The target is an HPt (histidine-containing phosphotransfer) domain-containing protein from Rhizorhapis.

Target sequence: MIKLDWERALENVDGSEDLLLELAKVFIESSPDMMQQAREAINSGDAGALHRAAHNIKGSARIFAVGDAVDEAMRLEVMGAEGDLRDAEECFAALDKTVAQLTAVLKELIGQAGAGEKKKL

Starting nanobody, numbered sequentially along the chain: QVQLVESGGGVVQAGGSLRLSCAASGSIFGINLSAWYRQAPGNVRRLVAAINESGSYINYEDSVRGRFTISRDNAENTVSLQMNSLKPEDTAIYYCNVLTLDMDDDEITVSWGQGTQVTVSS

Co-folded model of the target and the binder:
Amino acid sequence: MIKLDWERALENVDGSEDLLLELAKVFIESSPDMMQQAREAINSGDAGALHRAAHNIKGSARIFAVGDAVDEAMRLEVMGAEGDLRDAEECFAALDKTVAQLTAVLKELIGQAGAGEKKKL
Amino acid sequence: QVQLVESGGGVVQAGGSLRLSCAASGSIFGINLSAWYRQAPGNVRRLVAAINESGSYINYEDSVRGRFTISRDNAENTVSLQMNSLKPEDTAIYYCNVLTLDMDDDEITVSWGQGTQVTVSS
Repeated sequence: MIKLDWERALENVDGSEDLLLELAKVFIESSPDMMQQAREAINSGDAGALHRAAHNIKGSARIFAVGDAVDEAMRLEVMGAEGDLRDAEECFAALDKTVAQLTAVLKELIGQAGAGEKKKL
Repeated sequence: QVQLVESGGGVVQAGGSLRLSCAASGSIFGINLSAWYRQAPGNVRRLVAAINESGSYINYEDSVRGRFTISRDNAENTVSLQMNSLKPEDTAIYYCNVLTLDMDDDEITVSWGQGTQVTVSS
């Protein structure tokens, strides 16, 4: 089981757990579209679109302090900025796996908080 | 640092409408989440609505769904909350919140406004 450093991610939001949980929901809801945009950019050879999609994925991953996702997204971002997509398929595959793992961990954390949220109602 | 200024609060009768606005100073690029929170007396601050940069993600707290609409105007750097069918239980201080990623140094910044009072009379 991959462990997210939740305490480090909380530092990014000034300790606001409610805000971090909302950002987790945003990531889960938005990451499939972000990954699809990167996939489509690679398939069409659109370096500018890849640069923009990878940039957004990198920013999203940084909120949760997930270094592997940030590094993999940054590699795609650089490929898009330089217009050299020769290794983009390999890099995308690594990022896709890392994003799926992050998504699974975030869903579990939201489920735990949801039990507490019901009680607060 | 992004500075946030809320406006549009006030006193309104139940069933009425108000529109809150949150203006952000400075340029914001990349990932951001904008939200409205509210705090009733003696309670914790709770999420009301949230919207991401593109508008592809929108979430509402259950008690306001269908009555409140969050929107974003990126050209004006504003986030708005249209509040319809207001009820006395909507009475609270409403806070604008924005999380941004600074594209130049990759720093994450969380900003809160000072709050605007909304009072709904029966």

All structures and effects described here come from computational prediction, and none has been measured.

Should Y57A be adopted, the target is predicted to be held more weakly. Y57, in the binder's CDR2, hydrogen-bonds to target E22 and lies against E22, K25, V26 and E29 along one helix. Alanine has neither the ring nor the hydroxyl for this, and the variant cannot be placed reliably on the target. The starting design remains the parent sequence.

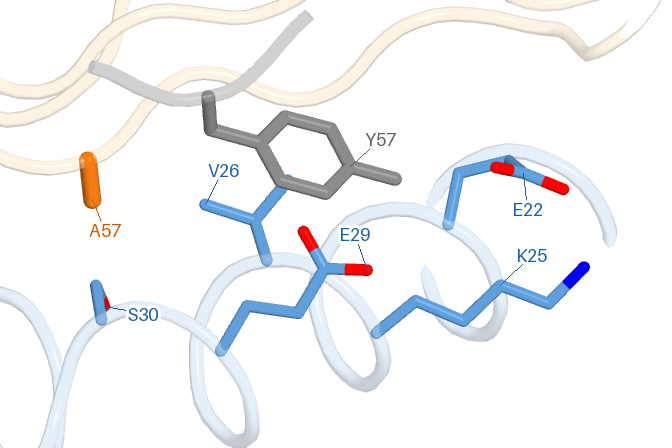
Y57A beside target E22, K25, V26 and E29, with the old side chain in gray, the new one in orange and target residues in blue. In every panel, a dashed line is a polar contact in that particular model; the text follows the consensus of the predictions, so the two can differ.

In the L101V variant, predicted recognition of the target improves over the parent sequence. Leucine at this CDR3 position rests on target G59, while valine contacts both G59 and I63. Glycine leaves the helix surface exposed, and a short, branched side chain probably fits well there beside I63. L101V is carried forward.

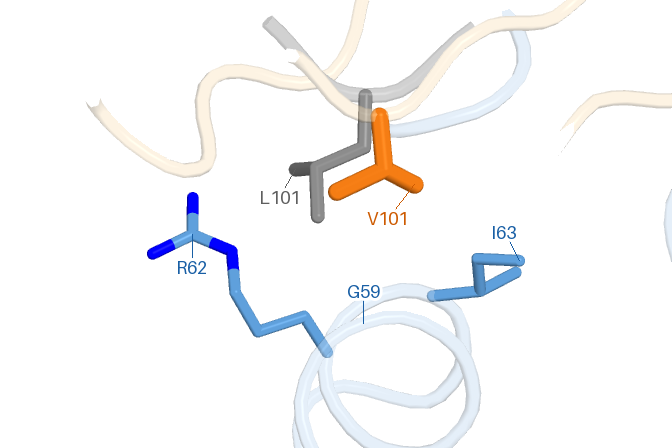
L101V with target G59, R62 and I63.

Modelled binding after N97M+I108W, both in CDR3, is worse than that of the parent sequence. Methionine turns a marginal contact with target L19 into a firm one, but tryptophan keeps only I63 of the N12, R62 and I63 patch that I108 covers. Binder I31, L33 and V101 also lose target N56, E22 and G59, respectively. The added bulk may disturb the wider fit, and the pair is dropped.

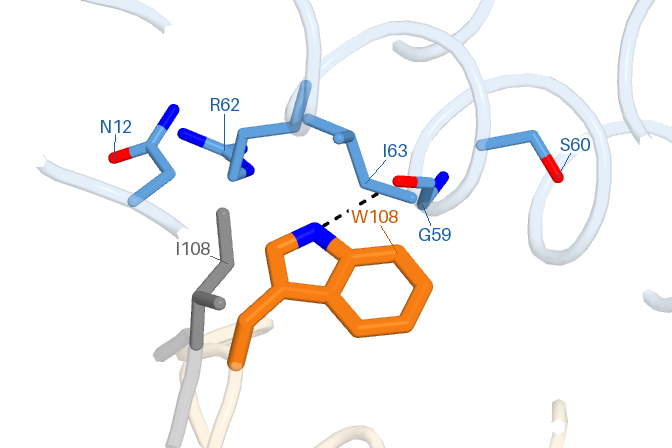
I108W with target N12, R62 and I63.

Engineered into the parent sequence, Y57I is expected to loosen binding greatly, and it is not kept. Isoleucine is hydrophobic, but it lacks tyrosine's flat face and cannot hydrogen-bond to target E22 through its side chain. No dependable binding orientation emerges, which suggests that nonpolar character alone is insufficient here.

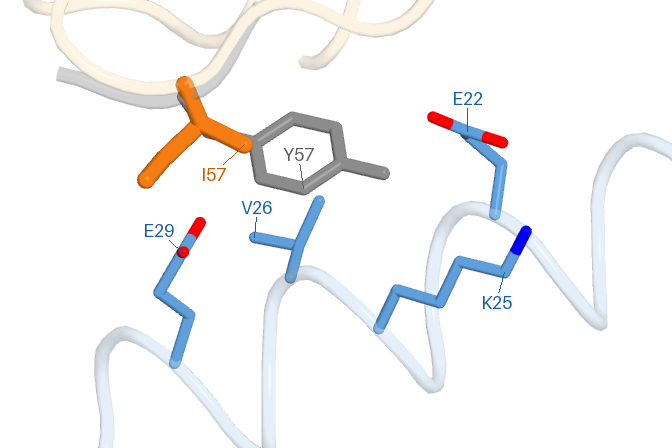
Y57I laid onto the parent's pose, with target E22, K25, V26 and E29.

With I108R+V110A, the predicted hold on the target is far weaker, so neither substitution is adopted. In the parent's CDR3, I108 meets target N12, R62 and I63, and V110 meets V13 and L19. The variant's position on the target is uncertain. Arginine would bring positive charge near target R62 and alanine would cover less hydrophobic surface, so either could be responsible.

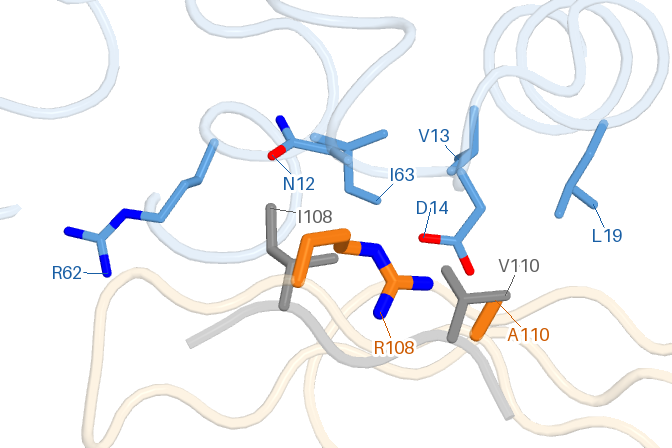
I108R+V110A with target N12, V13, L19, R62 and I63.

In the L99I+V101S variant, computed recognition is poorer than in the parent sequence. CDR3 position 99 trades target I63 for L19 while keeping L23, and the small, polar serine gives up valine's contacts with G59 and I63. The binder shifts, and its I31 leaves target N56. Reduced nonpolar cover of I63 is a plausible cause, and the parent stands.

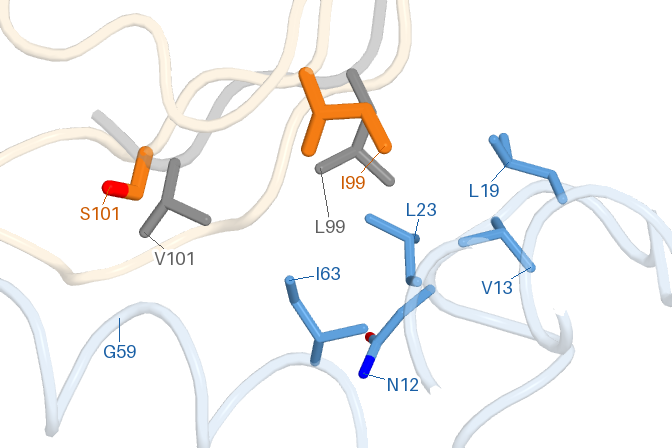
L99I+V101S with target L19, L23, G59 and I63.

Predicted binding after T100N+M103D is better than that of the parent sequence. CDR3 position 100 makes no lasting contact with the target as either residue. M103 only grazes target H55, whereas D103 hydrogen-bonds to it, including through the backbone. A carboxylate is a good partner for histidine and may explain the gain, although M103D is not tested alone. Both substitutions join the parent.

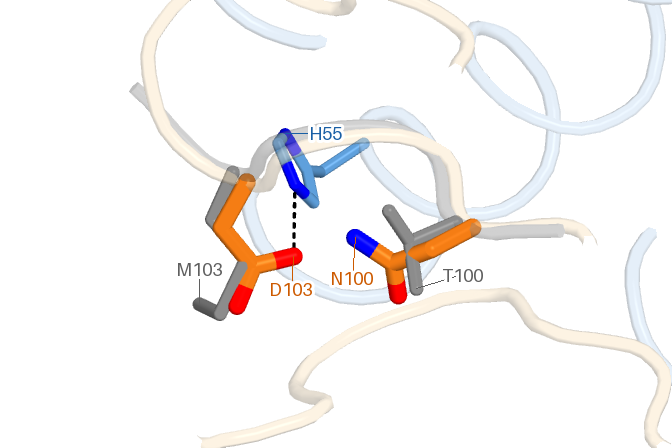
T100N+M103D with target H55.

Introducing D106W into the parent sequence loosens modelled binding. D106, in CDR3, forms salt bridges with target K58 and R62. Tryptophan spreads across H55, K58, G59 and R62 and makes a backbone hydrogen bond to R62, but it carries no charge. Pairing with this basic patch appears to be worth more than covering it, so D106 stays.

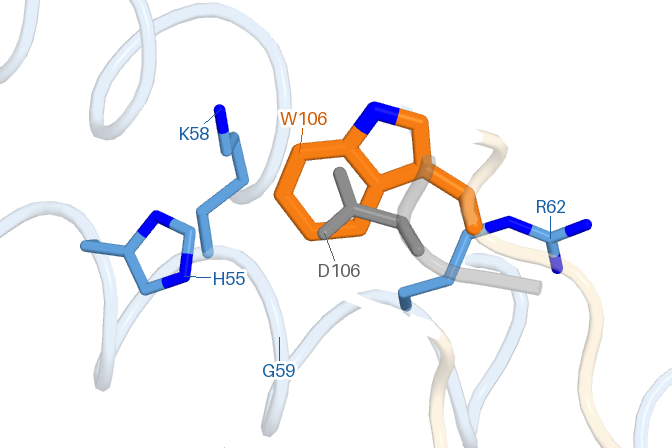
D106W with target H55, K58, G59 and R62.

Should V101I be adopted, the target is expected to be held less tightly. Isoleucine touches target G59 and I63 just as valine does, but binder L99 loses its contact with I63. As leucine also trails valine here, the space probably suits the smaller of these hydrophobic side chains. V101 is retained.

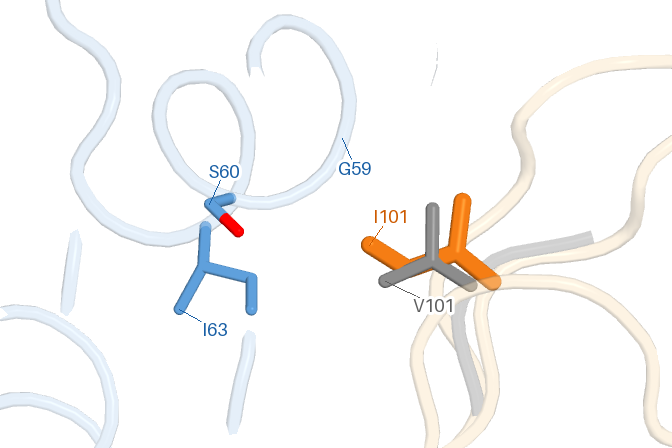
V101I with target G59, S60 and I63.

In the I31F+Y57F variant, predicted recognition falls below that of the parent sequence. F31, in CDR1, keeps isoleucine's contacts with target N56 and G59. F57 lacks the hydroxyl that bonds to target E22 and contacts V26 and S30. The binder moves: its Y37 gains target L19, but L33 loses E22 and L23, and A50 loses E22. The hydroxyl may help fix the orientation, though I31F could also contribute. The pair is set aside.

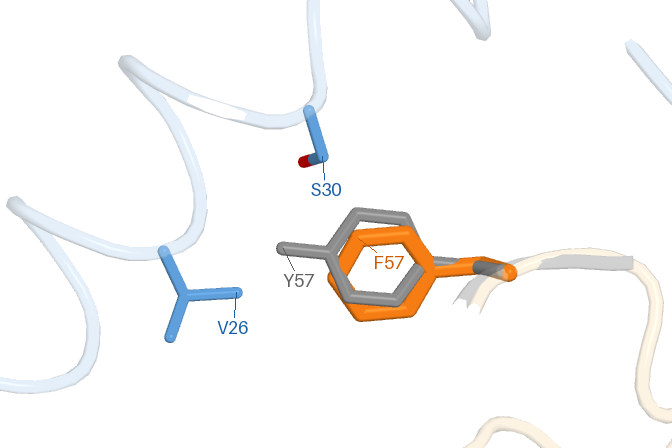
Y57F with target V26 and S30, the parent binder laid onto the new pose.

Computed binding after Y57A, now made in the parent carrying N100, V101 and D103, is far worse. With tyrosine's hydrogen bond to target E22 and its contacts along that helix removed, the complex again has no trustworthy arrangement. The CDR3 changes apparently cannot compensate, and the parent is unchanged.

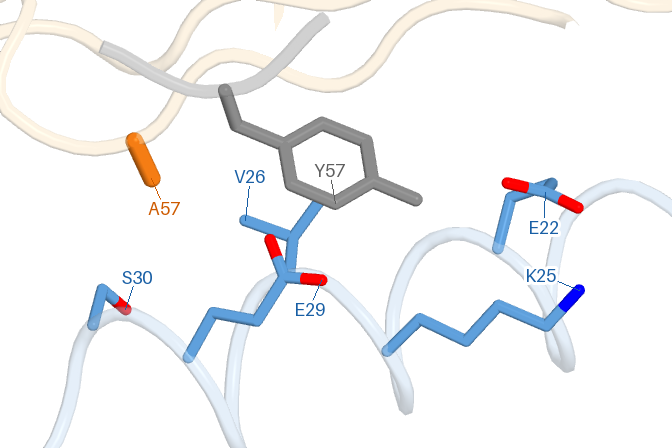
Y57A with target E22, K25, V26, E29 and S30.

Engineered into this same parent sequence, Y57I sharply loosens predicted binding and is again discarded. The binder's placement is unresolved, as it was before. A branched aliphatic side chain seems unable to replace a ring that spans target K25, V26 and E29 while presenting a hydroxyl to E22.

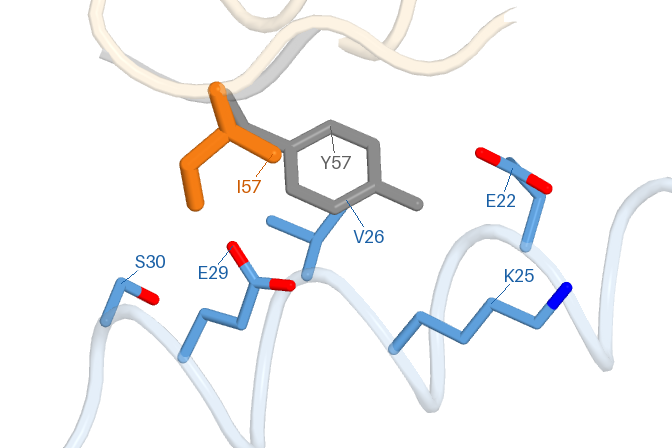
Y57I laid onto the parent's pose, with target E22, K25, V26 and E29.

With L99N+V110P, the target is predicted to be held much more weakly. L99 sits among target V13, L19, L23 and I63, of which the polar asparagine keeps only L23. Proline retains V13 but exchanges L19 for D14. In CDR1, F29 gains target H55 and G59, and I31 moves from N56 and G59 to L23, while binder A50 loses E22. Uncovering the hydrophobic patch is a likely cost, and proline may also distort CDR3. Neither substitution is kept.

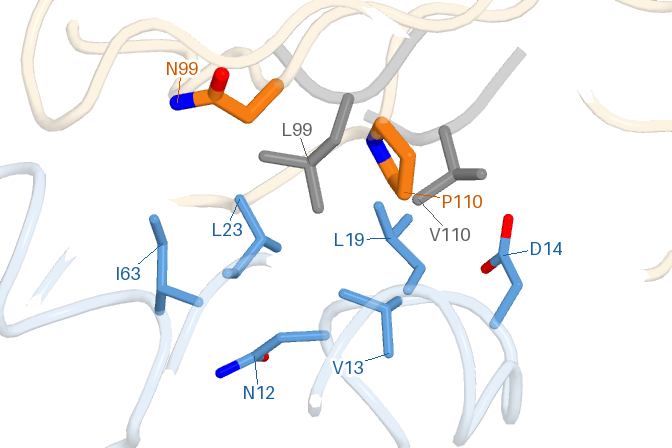
L99N+V110P with target V13, D14, L19, L23 and I63.

In the I28L+F29G variant, modelled recognition is greatly improved over the parent sequence. Neither CDR1 position touches the target consistently, before or after, so the contacts do not explain the result. Swapping a bulky ring for flexible glycine might let the loop settle differently, but that is conjecture. Both substitutions are carried forward.

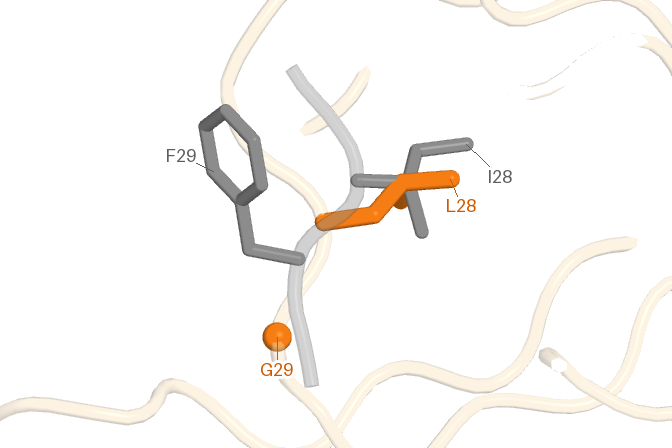
I28L+F29G, with no target residue close enough to be drawn.

Expected binding after S56V+Y57M is far worse than that of the parent sequence. Binder S56, in CDR2, brushes target S30, and valine loses even that. Methionine lies along target V26, E29 and S30 but gives up K25 and the hydrogen bond to E22. This fits a need for tyrosine, though the two effects are not separated. The parent is kept.

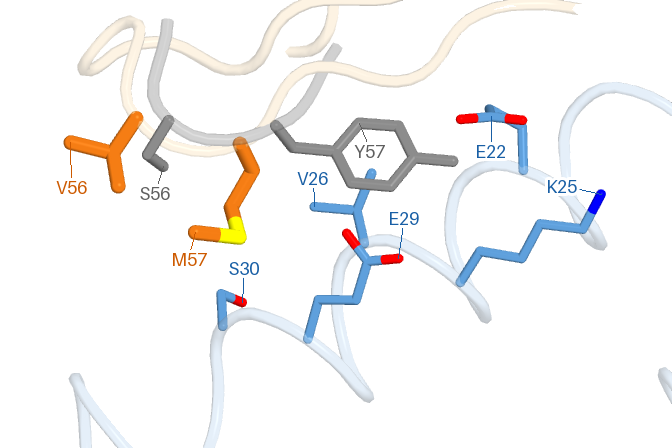
S56V+Y57M with target E22, K25, V26, E29 and S30.

Built into the parent sequence, S56P+Y57S greatly weakens predicted binding, and it is not adopted. The variant finds no well-defined position on the target. Serine has a hydroxyl but is probably too short to reach target E22 or cover V26 as tyrosine does, and proline may constrain the CDR2 turn near target S30.

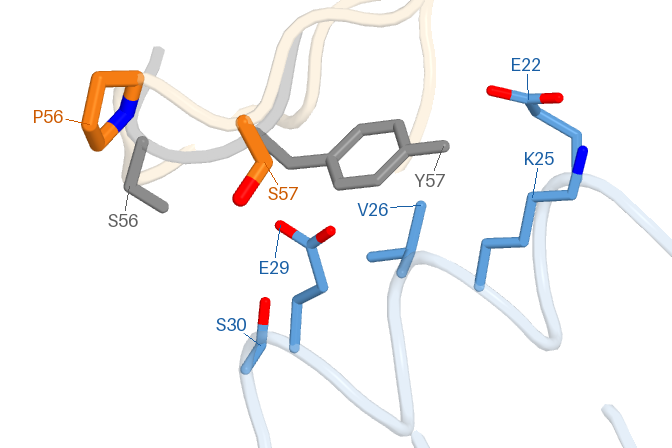
S56P+Y57S laid onto the parent's pose, with target E22, V26 and S30.

Should N59A+V110F be adopted, the computed hold on the target will be far weaker. Binder N59, in CDR2, hydrogen-bonds to target E22, which alanine scarcely reaches. F110 contacts the same target V13, D14 and L19 as valine, while binder L33, A50 and Y57 lose their packing against E22. The missing hydrogen bond, the larger ring or both may unsettle the cluster around that glutamate. The pair is dropped.

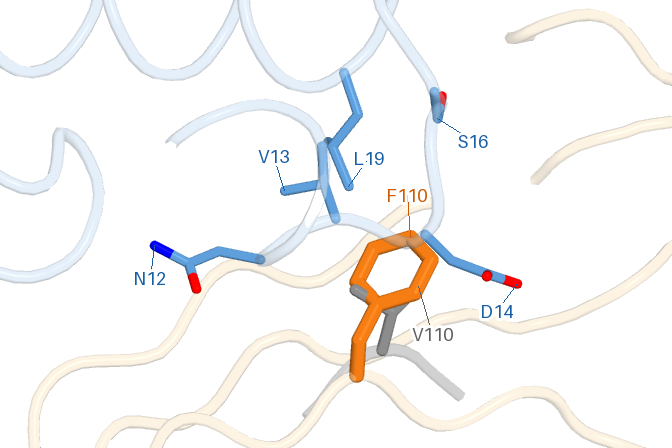
V110F with target V13, D14 and L19.

The best design overall carries I28L+F29G+T100N+L101V+M103D. It is predicted to bind far better than the starting nanobody, with a confidently modelled interface.

Final sequence: QVQLVESGGGVVQAGGSLRLSCAASGSLGGINLSAWYRQAPGNVRRLVAAINESGSYINYEDSVRGRFTISRDNAENTVSLQMNSLKPEDTAIYYCNVLNVDDDDDEITVSWGQGTQVTVSS

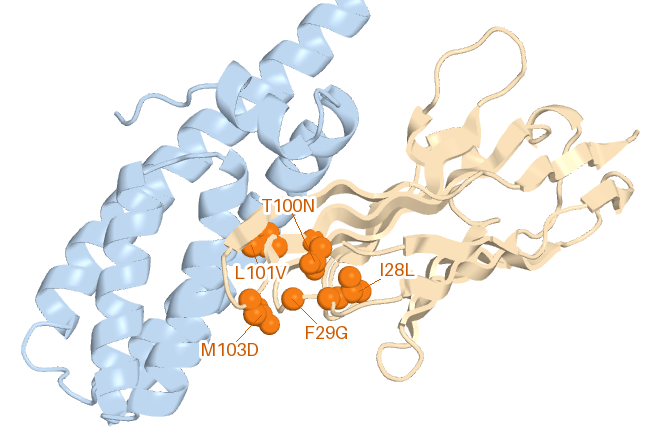
The final complex, with the target in pale blue, the binder in pale orange and the side chains that differ from the start as orange spheres.

Against this target, the predictions favor a binder that surrounds target E22, with hydrogen bonds from Y57 and N59 and close packing from L33, framework L47 and A50. Position 57 calls for tyrosine, probably for both its ring and its hydroxyl, as every variant replacing it fares worse.

The target's hydrophobic V13, L19, L23 and I63 are best met by moderately sized aliphatic side chains in CDR3: L99, V101, I108 and V110. In CDR1, I31 covers target N56 and G59. Acidic residues are favored along the basic edge, with binder D106 pairing with target K58 and R62, and D103 bonding to H55. L28 and G29 are favored together despite making no steady contact.

The predictions argue against enlarging V101 or trading the charge of D106 for more surface contact. On the less direct evidence of paired substitutions, they also discourage removing the amide of N59, polar or charged residues at 99, 101 and 108, large rings at 108 and 110, and alanine or proline at 110.